# Substitutions in a nanobody modelled against a Pneumocystis PH domain-containing protein

The target was a PH domain-containing protein from Pneumocystis, and the sequence used may represent just one of its domains.

Target sequence: MKQTTLYDLNLRVLRMHYPSAISIIASSPYVVLYSFSESKKTWTKEHCEGTLFIFSTNKGYSYTILNRVSLESFSANLVCPDDLEYSDPYIIHKINNSIDKPIYLKKKTYVLDEIYGLWIWEAFDRQKISSVMINCAKRNVNT

Starting nanobody (VHH, 113 residues): EVQLVESGGGVVQPGGSLRLSCVASRIIVSDFPMAWYRQTPGNQRDWLATIAPDGDTRYADSVKGRFTVSRDNAKNTVYLQMNSLRPEDTALYYCRDEFGGYWGQGTLVTVSS

Modelled complex:
């Protein structure tokens, strides 16, 4: 009888949502998504929280938060390392609509430039996840 | 502007208990990771406990088993229940929005025999 690893189970779940996913590069079990309002100068919690996966496809690298609290998950492509910044305790991702083709919450068809914050529950994951995201984005630029 | 107001500090004997409160305005405490810190003179603020938006909690080793972080979402309030207090728990106690970086002004806890 084959042994199924946690990696294999997670990849199967990920591929149910993103059939193009080839491999999981990194994960963190609980991440909360926030968006920044420039007009209010405040963060707002999005209805998106759950397991973060950073994964490869044949077109590059992406990440998703597989949402525990609603039907819609958040995802974004990792295409430019300058879009990403580690600012303890969160990762800032400025999504540039002219470069990215982001897959956001289903209610948004086109997104203007948006500033997102990812709060990572596991403190030991924070620098590792941010480094992996930046390195994945660098590989996209170089290819 | 986000405001965090701590209360419930005071003087207590060793082995005693206190419950601290942190009332928030202009944020919803269940939306943000909320934490408690403490500070003694001349030292950095030490992290004690965090409650995440999903309700999960985490504690520093120095307070694990003695302190409990909780919240009441209807009152927009975060609590720190402190039991089995010791003189080394004497400090200024702060509430913090861990994502937004906002701090309260603190409430003093003194544990003396």
């Amino acid at each position: 009888m084959k042994q199924t690893t946690l990696y294999d189970l997670n990849l199967r779940v990920l591929r149910m949502h993103y059939p193009s996913a080839i491999s999981i590069i990194a994960s963190s079990p609980y991440v909360v998504l926030y968006s920044f309002s420039e007009s209010k100068k405040t963060w707002t919690k999005e209805h998106c929280e759950g397991t973060l996966f950073i994964f490869s496809t044949n077109k590059g690298y992406s990440y998703t938060i597989l949402n525990r609290v609603s039907l819609e998950s958040f995802s974004a492509n990792l295409v430019c390392p300058d879009d990403l910044e580690y600012s303890d305790p969160y990762i800032i991702h400025k999504i540039n609509n002219s470069i990215d083709k982001p897959i956001y919450l289903k209610k948004k068809t086109y997104v203007l430039d948006e500033i997102y914050g990812l709060w990572i529950w596991e403190a030991f994951d924070r620098q590792k996840i941010s480094s992996v995201m930046i390195n994945c984005a660098k590989r996209n630029v170089n290819t | 502007e986000v405001q965090l107001v701590e209360s419930g500090g005071g003087v207590v004997q060793p082995g005693g208990s206190l419950r601290l409160s942190c009332v928030a305005s202009r944020i919803i405490v269940s939306d943000f990771p909320m934490a408690w810190y403490r500070q003694t003179p001349g030292n950095q603020r030490d992290w004690l406990a965090t409650i995440a938006p999903d309700g999960d909690t985490r504690y520093a080793d120095s307070v694990k088993g003695r302190f409990t972080v909780s919240r009441d979402n209807a009152k927009n309030t975060v609590y720190l229940q402190m039991n089995s207090l010791r003189p080394e728990d004497t400090a200024l106690y702060y509430c913090r929005d861990e994502f937004g970086g906002y701090w309260g002004q603190g409430t003093l806890v003194t544990v003396s025999s």

Residues are numbered sequentially along each chain, without an antibody numbering scheme. The target site was rich in aromatics, with Y34, W43, Y90 and W119 on strands and Y30 and W121 in loops. It also included the charged residues K45, R68 and E122.

All structures and binding outcomes here were predicted computationally, not measured. Each candidate was made from the best design so far, called the template, and compared with it.

## 1. F99I

In the starting design, CDR3 residue F99 packed against target Y34, W43, Y90, G117 and W119. Replacing it with isoleucine was computed to be favorable, and F99I entered the template. I99 lost the contact with G117 but kept all the aromatic partners. A compact, branched hydrophobe may fit among these rings more easily than another ring does.

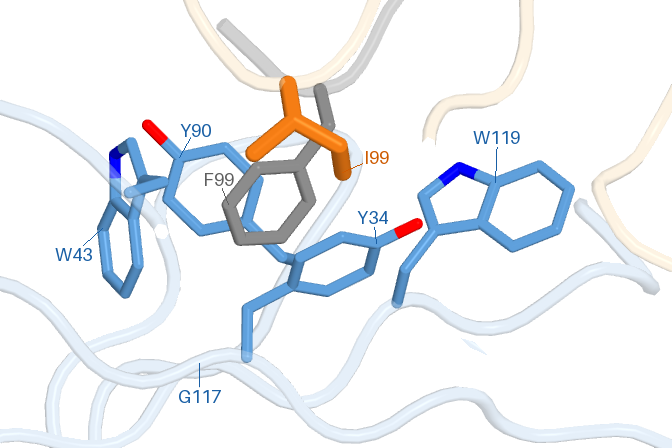
F99I with target Y34, W43, Y90, G117 and W119; in the close-ups, old side chains are gray, new ones orange and target residues blue. In every panel, a dashed line is a polar contact in that particular model; only those that persist from model to model count as bonds in the text.

## 2. D31T, P33E, D56L

In CDR1, D31 made a backbone hydrogen bond to target Y34 and rested against K45, while P33 lay on target W119. D56 in CDR2 touched target W121. The combination was computed to be strongly unfavorable. No reliable binding pose emerged, so the new contacts were unknown. Placing a charged glutamate against W119 may have been costly, though any of the substitutions could have contributed.

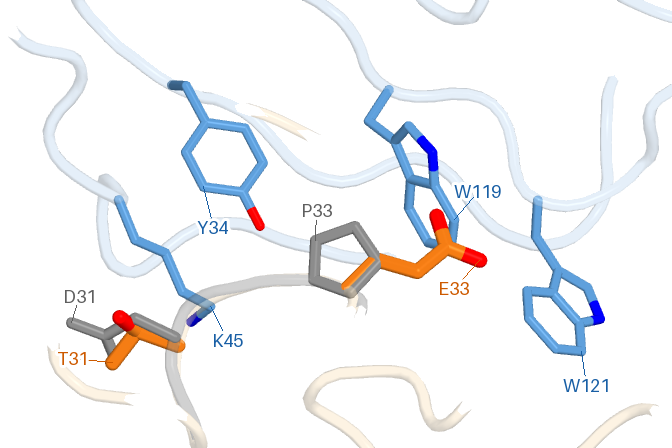
D31T and P33E, laid onto the template's pose, with target Y34, K45, W119 and W121.

## 3. F32Q, D54L, I99R

CDR1 residue F32 packed against target Y34 and W43, both also touched by I99. In CDR2, D54 lay against target Y30, made a backbone hydrogen bond to it and formed a salt bridge with R68. This candidate was computed to be highly unfavorable and could not be placed with confidence. Polar or charged groups at 32 and 99 probably suited the aromatic patch poorly, and leucine could not preserve the salt bridge.

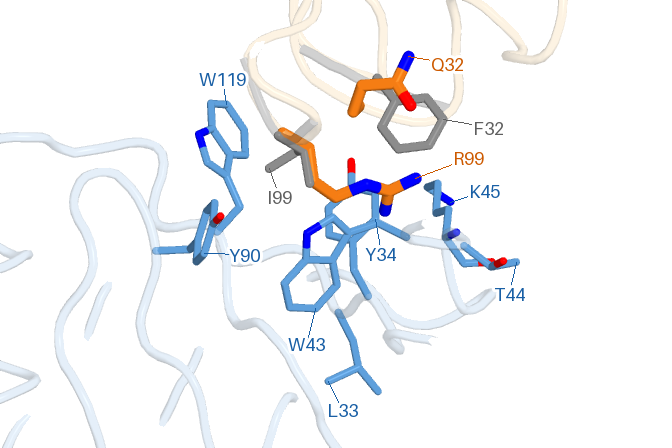
I99R and F32Q, laid onto the template's pose, near target Y34, W43, Y90 and W119.

## 4. R58N, Y102F

CDR2 residue R58 lay on target W121, hydrogen-bonded to its backbone and paired with E122. Y102 in CDR3 only grazed target K41. Changing both was computed to be very unfavorable, leaving the pose uncertain. Short, neutral asparagine may have lacked the reach and charge of arginine, although an effect of Y102F could not be excluded.

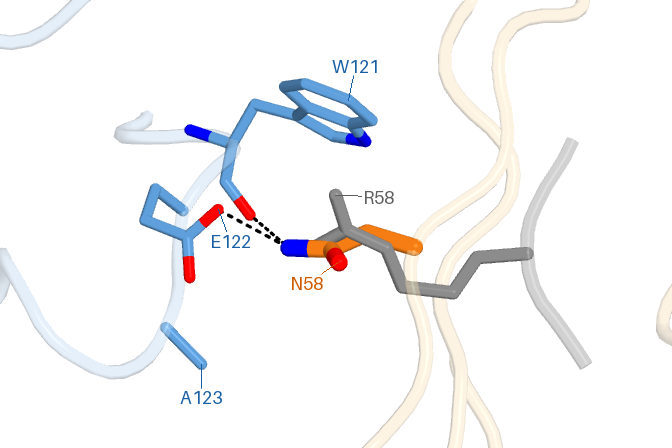
R58N beside target W121, E122 and A123.

## 5. D31E, T57M, I99F

Here the substitutions involved D31, next to target Y34 and K45; T57 in CDR2, which brushed target W121; and I99, among the target's strand aromatics. The result was computed to be unfavorable. E31 and M57 reproduced the earlier contacts, and F99 regained G117. Reversing the first substitution may account for the loss, as candidate 1 also favored isoleucine despite phenylalanine's extra contact.

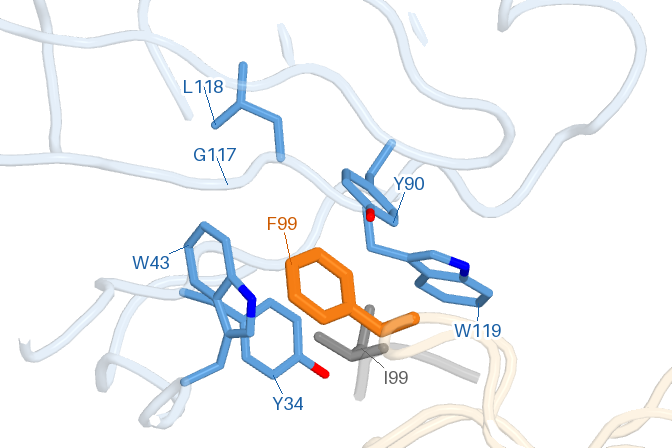
I99F among target Y34, W43, Y90, G117 and W119.

## 6. T50I, R58K

In the template, CDR2 residue T50 made only marginal contact with target W121, whereas R58 engaged that residue's side chain and backbone as well as E122. The pair of substitutions was computed to be favorable, and both were carried forward. I50 now packed against W121, and K58 kept the arginine's packing, hydrogen bond and salt bridge. Better nonpolar coverage of the tryptophan was a plausible reason, but neither substitution was tested alone.

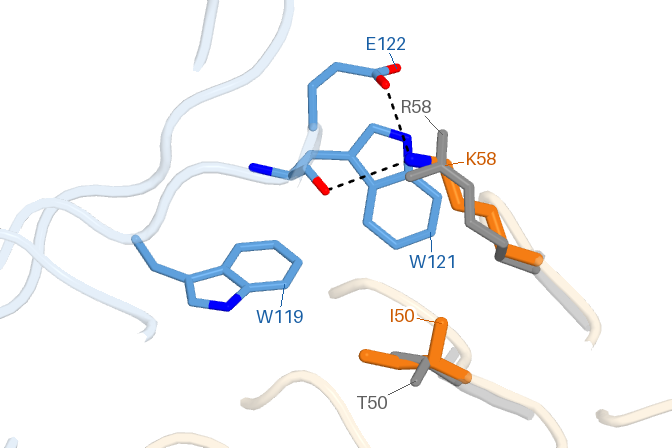
R58K and T50I with target W119, W121 and E122.

## 7. D31N, P33Q

Amide side chains replaced D31, which contacted target Y34 and K45, and P33, which sat on target W119. This was computed to be strongly unfavorable, and no dependable pose was found. Losing the negative charge near K45, the rigid proline ring, or both could have unsettled CDR1.

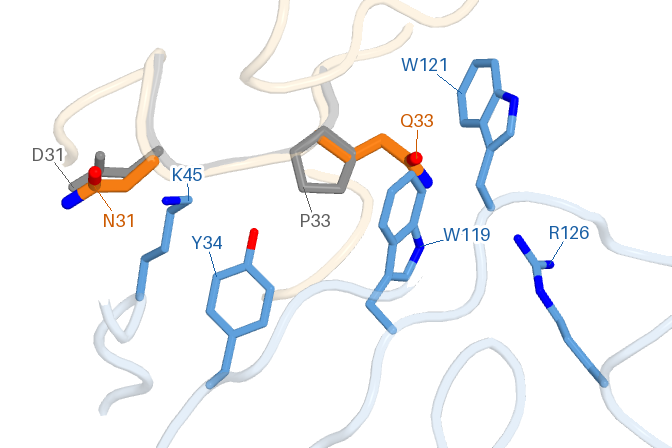
D31N and P33Q, laid onto the template's pose, near target Y34, K45 and W119.

## 8. F32V, D54F, I99P

F32 and I99 shared target Y34 and W43, and D54 linked CDR2 to target Y30 and R68. Substituting them together was computed to be unfavorable by a wide margin, with no clear placement on the target. Valine offered less surface for packing, phenylalanine added bulk in place of a charge, and proline may have distorted CDR3. These possible costs could not be separated.

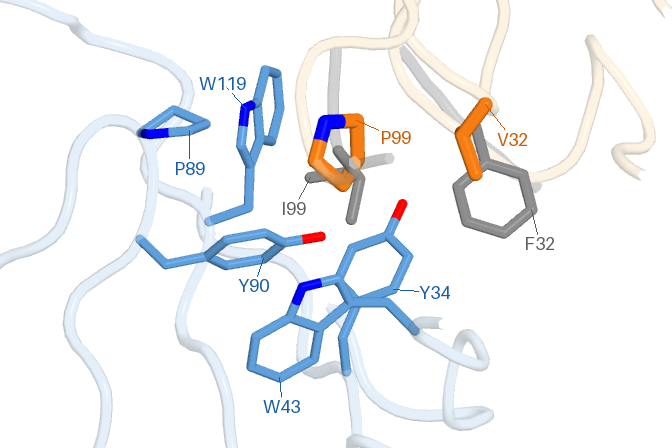
I99P and F32V near target Y34, W43, Y90 and W119.

## 9. D54G, D56Y, G100K

D54 held its backbone hydrogen bond to target Y30 and its salt bridge to R68, and D56 touched target W121. G100 in CDR3 had no persistent partner. The candidate was computed to be favorable and became the template, with all three substitutions retained.

G54 kept the backbone hydrogen bond but gave up the packing and salt bridge. Y56 packed against both Y30 and W121 and hydrogen-bonded to R68. K100 gained a hydrogen bond to target T42, and binder P53 came against target V32. Glycine may have made room for tyrosine to take over the aspartate's partners, although the gain could only be credited to the whole set.

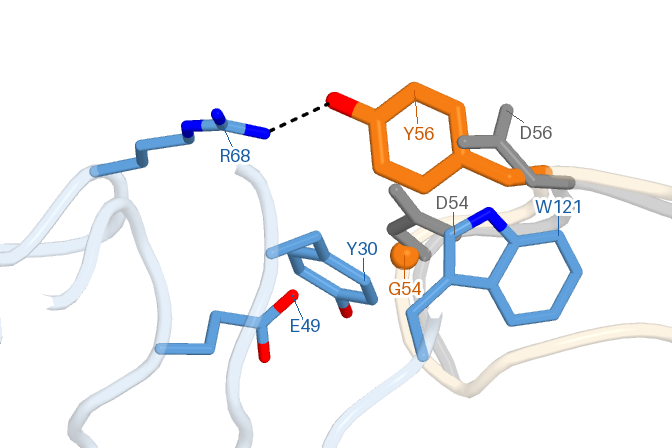
D54G and D56Y with target Y30, E49, R68 and W121.

## 10. I50L, Y56L, K58W

All three positions contacted target W121. In this template, I50 also reached target W119, Y56 engaged Y30 and R68, and K58 hydrogen-bonded to the W121 backbone, though it no longer paired with E122. The substitutions were computed to be highly unfavorable, and the pose became unreliable. Leucine at 56 could not hydrogen-bond to R68, and the altered shapes at 50 and 58 may have fitted poorly around W121.

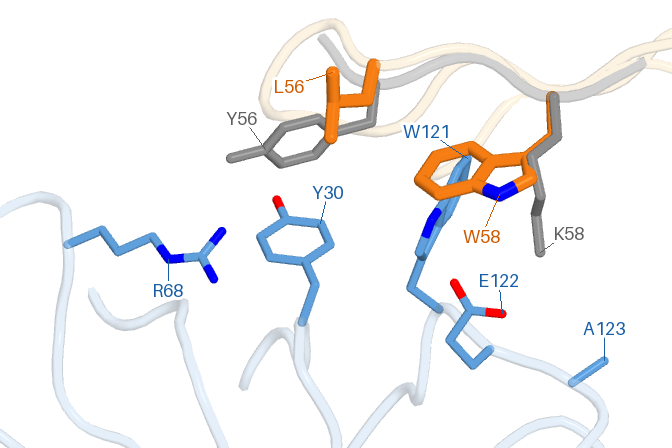
K58W and Y56L, laid onto the template's pose, near target Y30, R68, W121 and E122.

## 11. P33V

Valine replaced the CDR1 proline that packed against target W119. On its own, this substitution was computed to be strongly unfavorable, yielding no trustworthy pose. Since valine is also small and nonpolar, hydrophobicity alone seemed insufficient here. Proline's ring shape or its restraint of the backbone probably mattered, consistent with the earlier candidates carrying glutamate or glutamine.

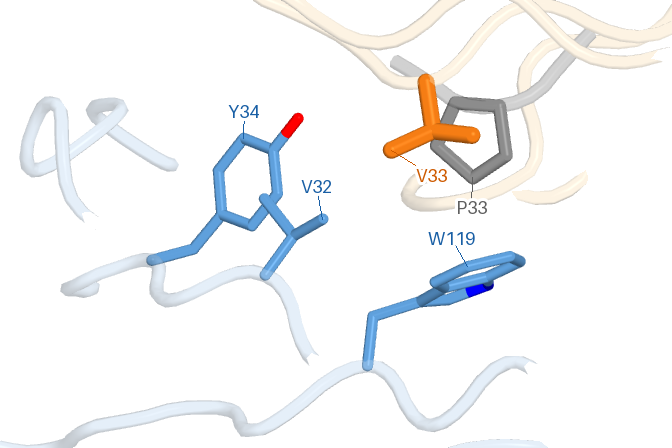
P33V near target V32, Y34 and W119.

## 12. D31S, Y56H, T57S

D31 contacted target Y34 and K45, Y56 engaged target Y30, W121 and R68, and T57 skimmed W121. Together, the replacements were computed to be very unfavorable. S31, H56 and S57 nevertheless kept the same partners and types of interaction, so the contacts did not explain the loss. The missing charge near K45 or the smaller ring at 56 might have played a part.

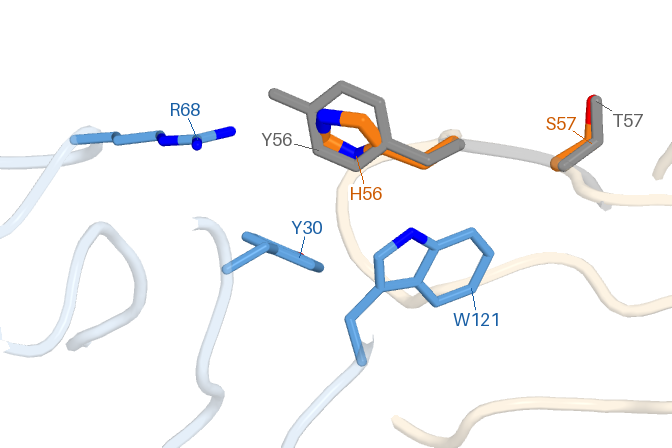
Y56H and T57S with target Y30, R68 and W121.

## 13. G54F, Y56F, I99P

G54 made its backbone hydrogen bond to target Y30, Y56 packed nearby while bonding to R68, and I99 sat among the target's strand aromatics. This set was computed to be sharply unfavorable, and its binding pose was unresolved. It shared F54 and P99 with candidate 8 and also removed the Y56 hydroxyl. Crowding in CDR2, distortion of CDR3 or the lost hydrogen bond could each have contributed.

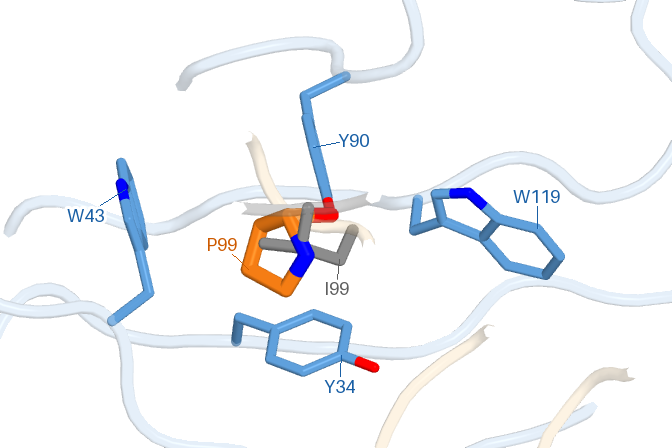
I99P with target Y34, W43, Y90 and W119.

## 14. P33E, Y56F

P33 rested on target W119, and Y56 contacted target Y30, W121 and R68. The double substitution was computed to be strongly unfavorable and gave no credible pose. Because replacing P33 alone had already caused a large loss, this candidate revealed little about the importance of the tyrosine hydroxyl.

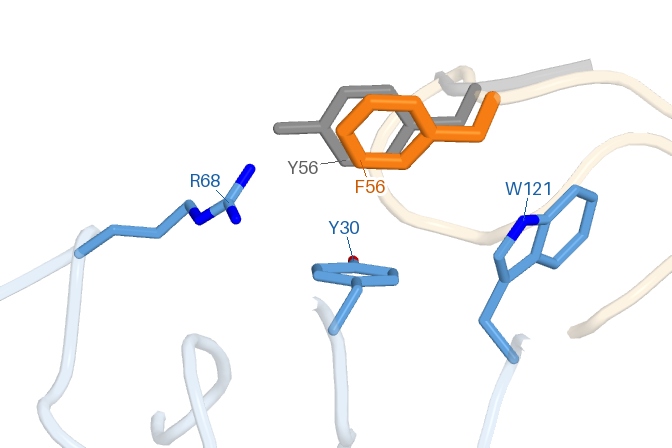
Y56F with target Y30, R68 and W121.

## 15. T57S

This substitution removed a methyl group from T57, which made only glancing contact with target W121. It was computed to be essentially neutral, and the template was kept. S57 touched W121 just as lightly, suggesting that the methyl contributed little. The loss in candidate 12 therefore more likely came from D31S, Y56H or both.

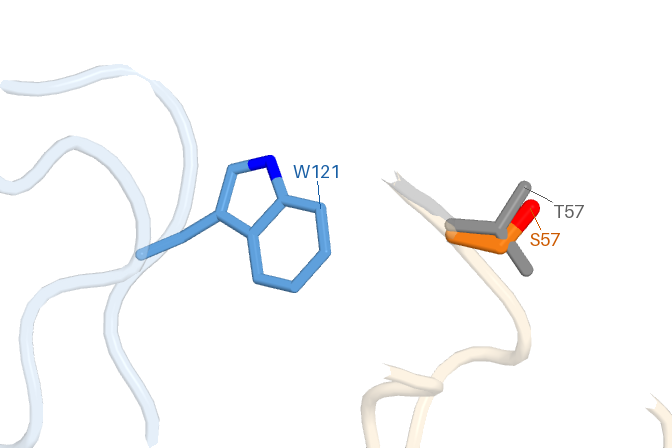
T57S beside target W121.

## 16. D31L, I99D, K100Y

D31 engaged target Y34 and K45, I99 packed against target Y34, W43, Y90 and W119, and K100 hydrogen-bonded to target T42. The candidate was computed to be heavily unfavorable, with no convincing pose. Burying aspartate among aromatic rings was a likely cost, though the accompanying substitutions may have added to it.

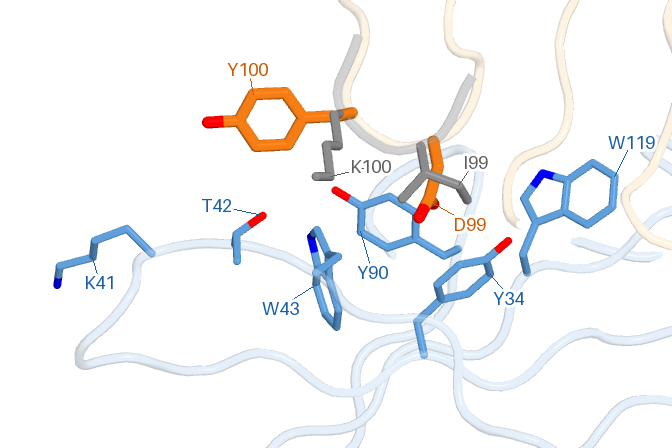
I99D and K100Y, laid onto the template's pose, near target Y34, T42, W43, Y90 and W119.

## The final design and what the target favored

Candidate 9 was the best overall, carrying T50I, D54G, D56Y, R58K, F99I and G100K. It was computed to be far more favorable than the starting design, with a confidently predicted interface.

Final sequence: EVQLVESGGGVVQPGGSLRLSCVASRIIVSDFPMAWYRQTPGNQRDWLAIIAPGGYTKYADSVKGRFTVSRDNAKNTVYLQMNSLRPEDTALYYCRDEIKGYWGQGTLVTVSS

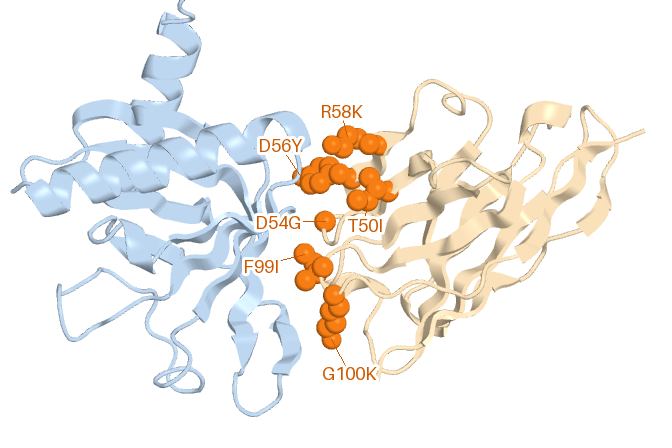
The final complex, with the target in pale blue, the binder in pale orange and side chains differing from the start as orange spheres.

The predictions favored closely fitting nonpolar side chains against the target's aromatics. The clearest evidence came from single substitutions: isoleucine was preferred to phenylalanine at binder position 99, against target Y34, W43, Y90 and W119, and proline to valine at 33, against W119. Binder I50 and A52 covered target W119 and W121, while F32 lay on target Y34.

Around this core, the favored design combined glycine at 54 with tyrosine at 56 to engage target Y30, W121 and R68. A long, basic residue at 58 reached the target's W121 backbone, lysine at 100 reached T42, and aspartate at 31 sat by Y34 and K45. Support for these choices came only from grouped substitutions. Position 57 tolerated serine as well as threonine.

Above all, the predictions argued against replacing P33. With less certainty about individual causes, they also disfavored charge or proline at 99, smaller or polar residues at 32, bulky hydrophobes at 54, and giving up D31 or Y56.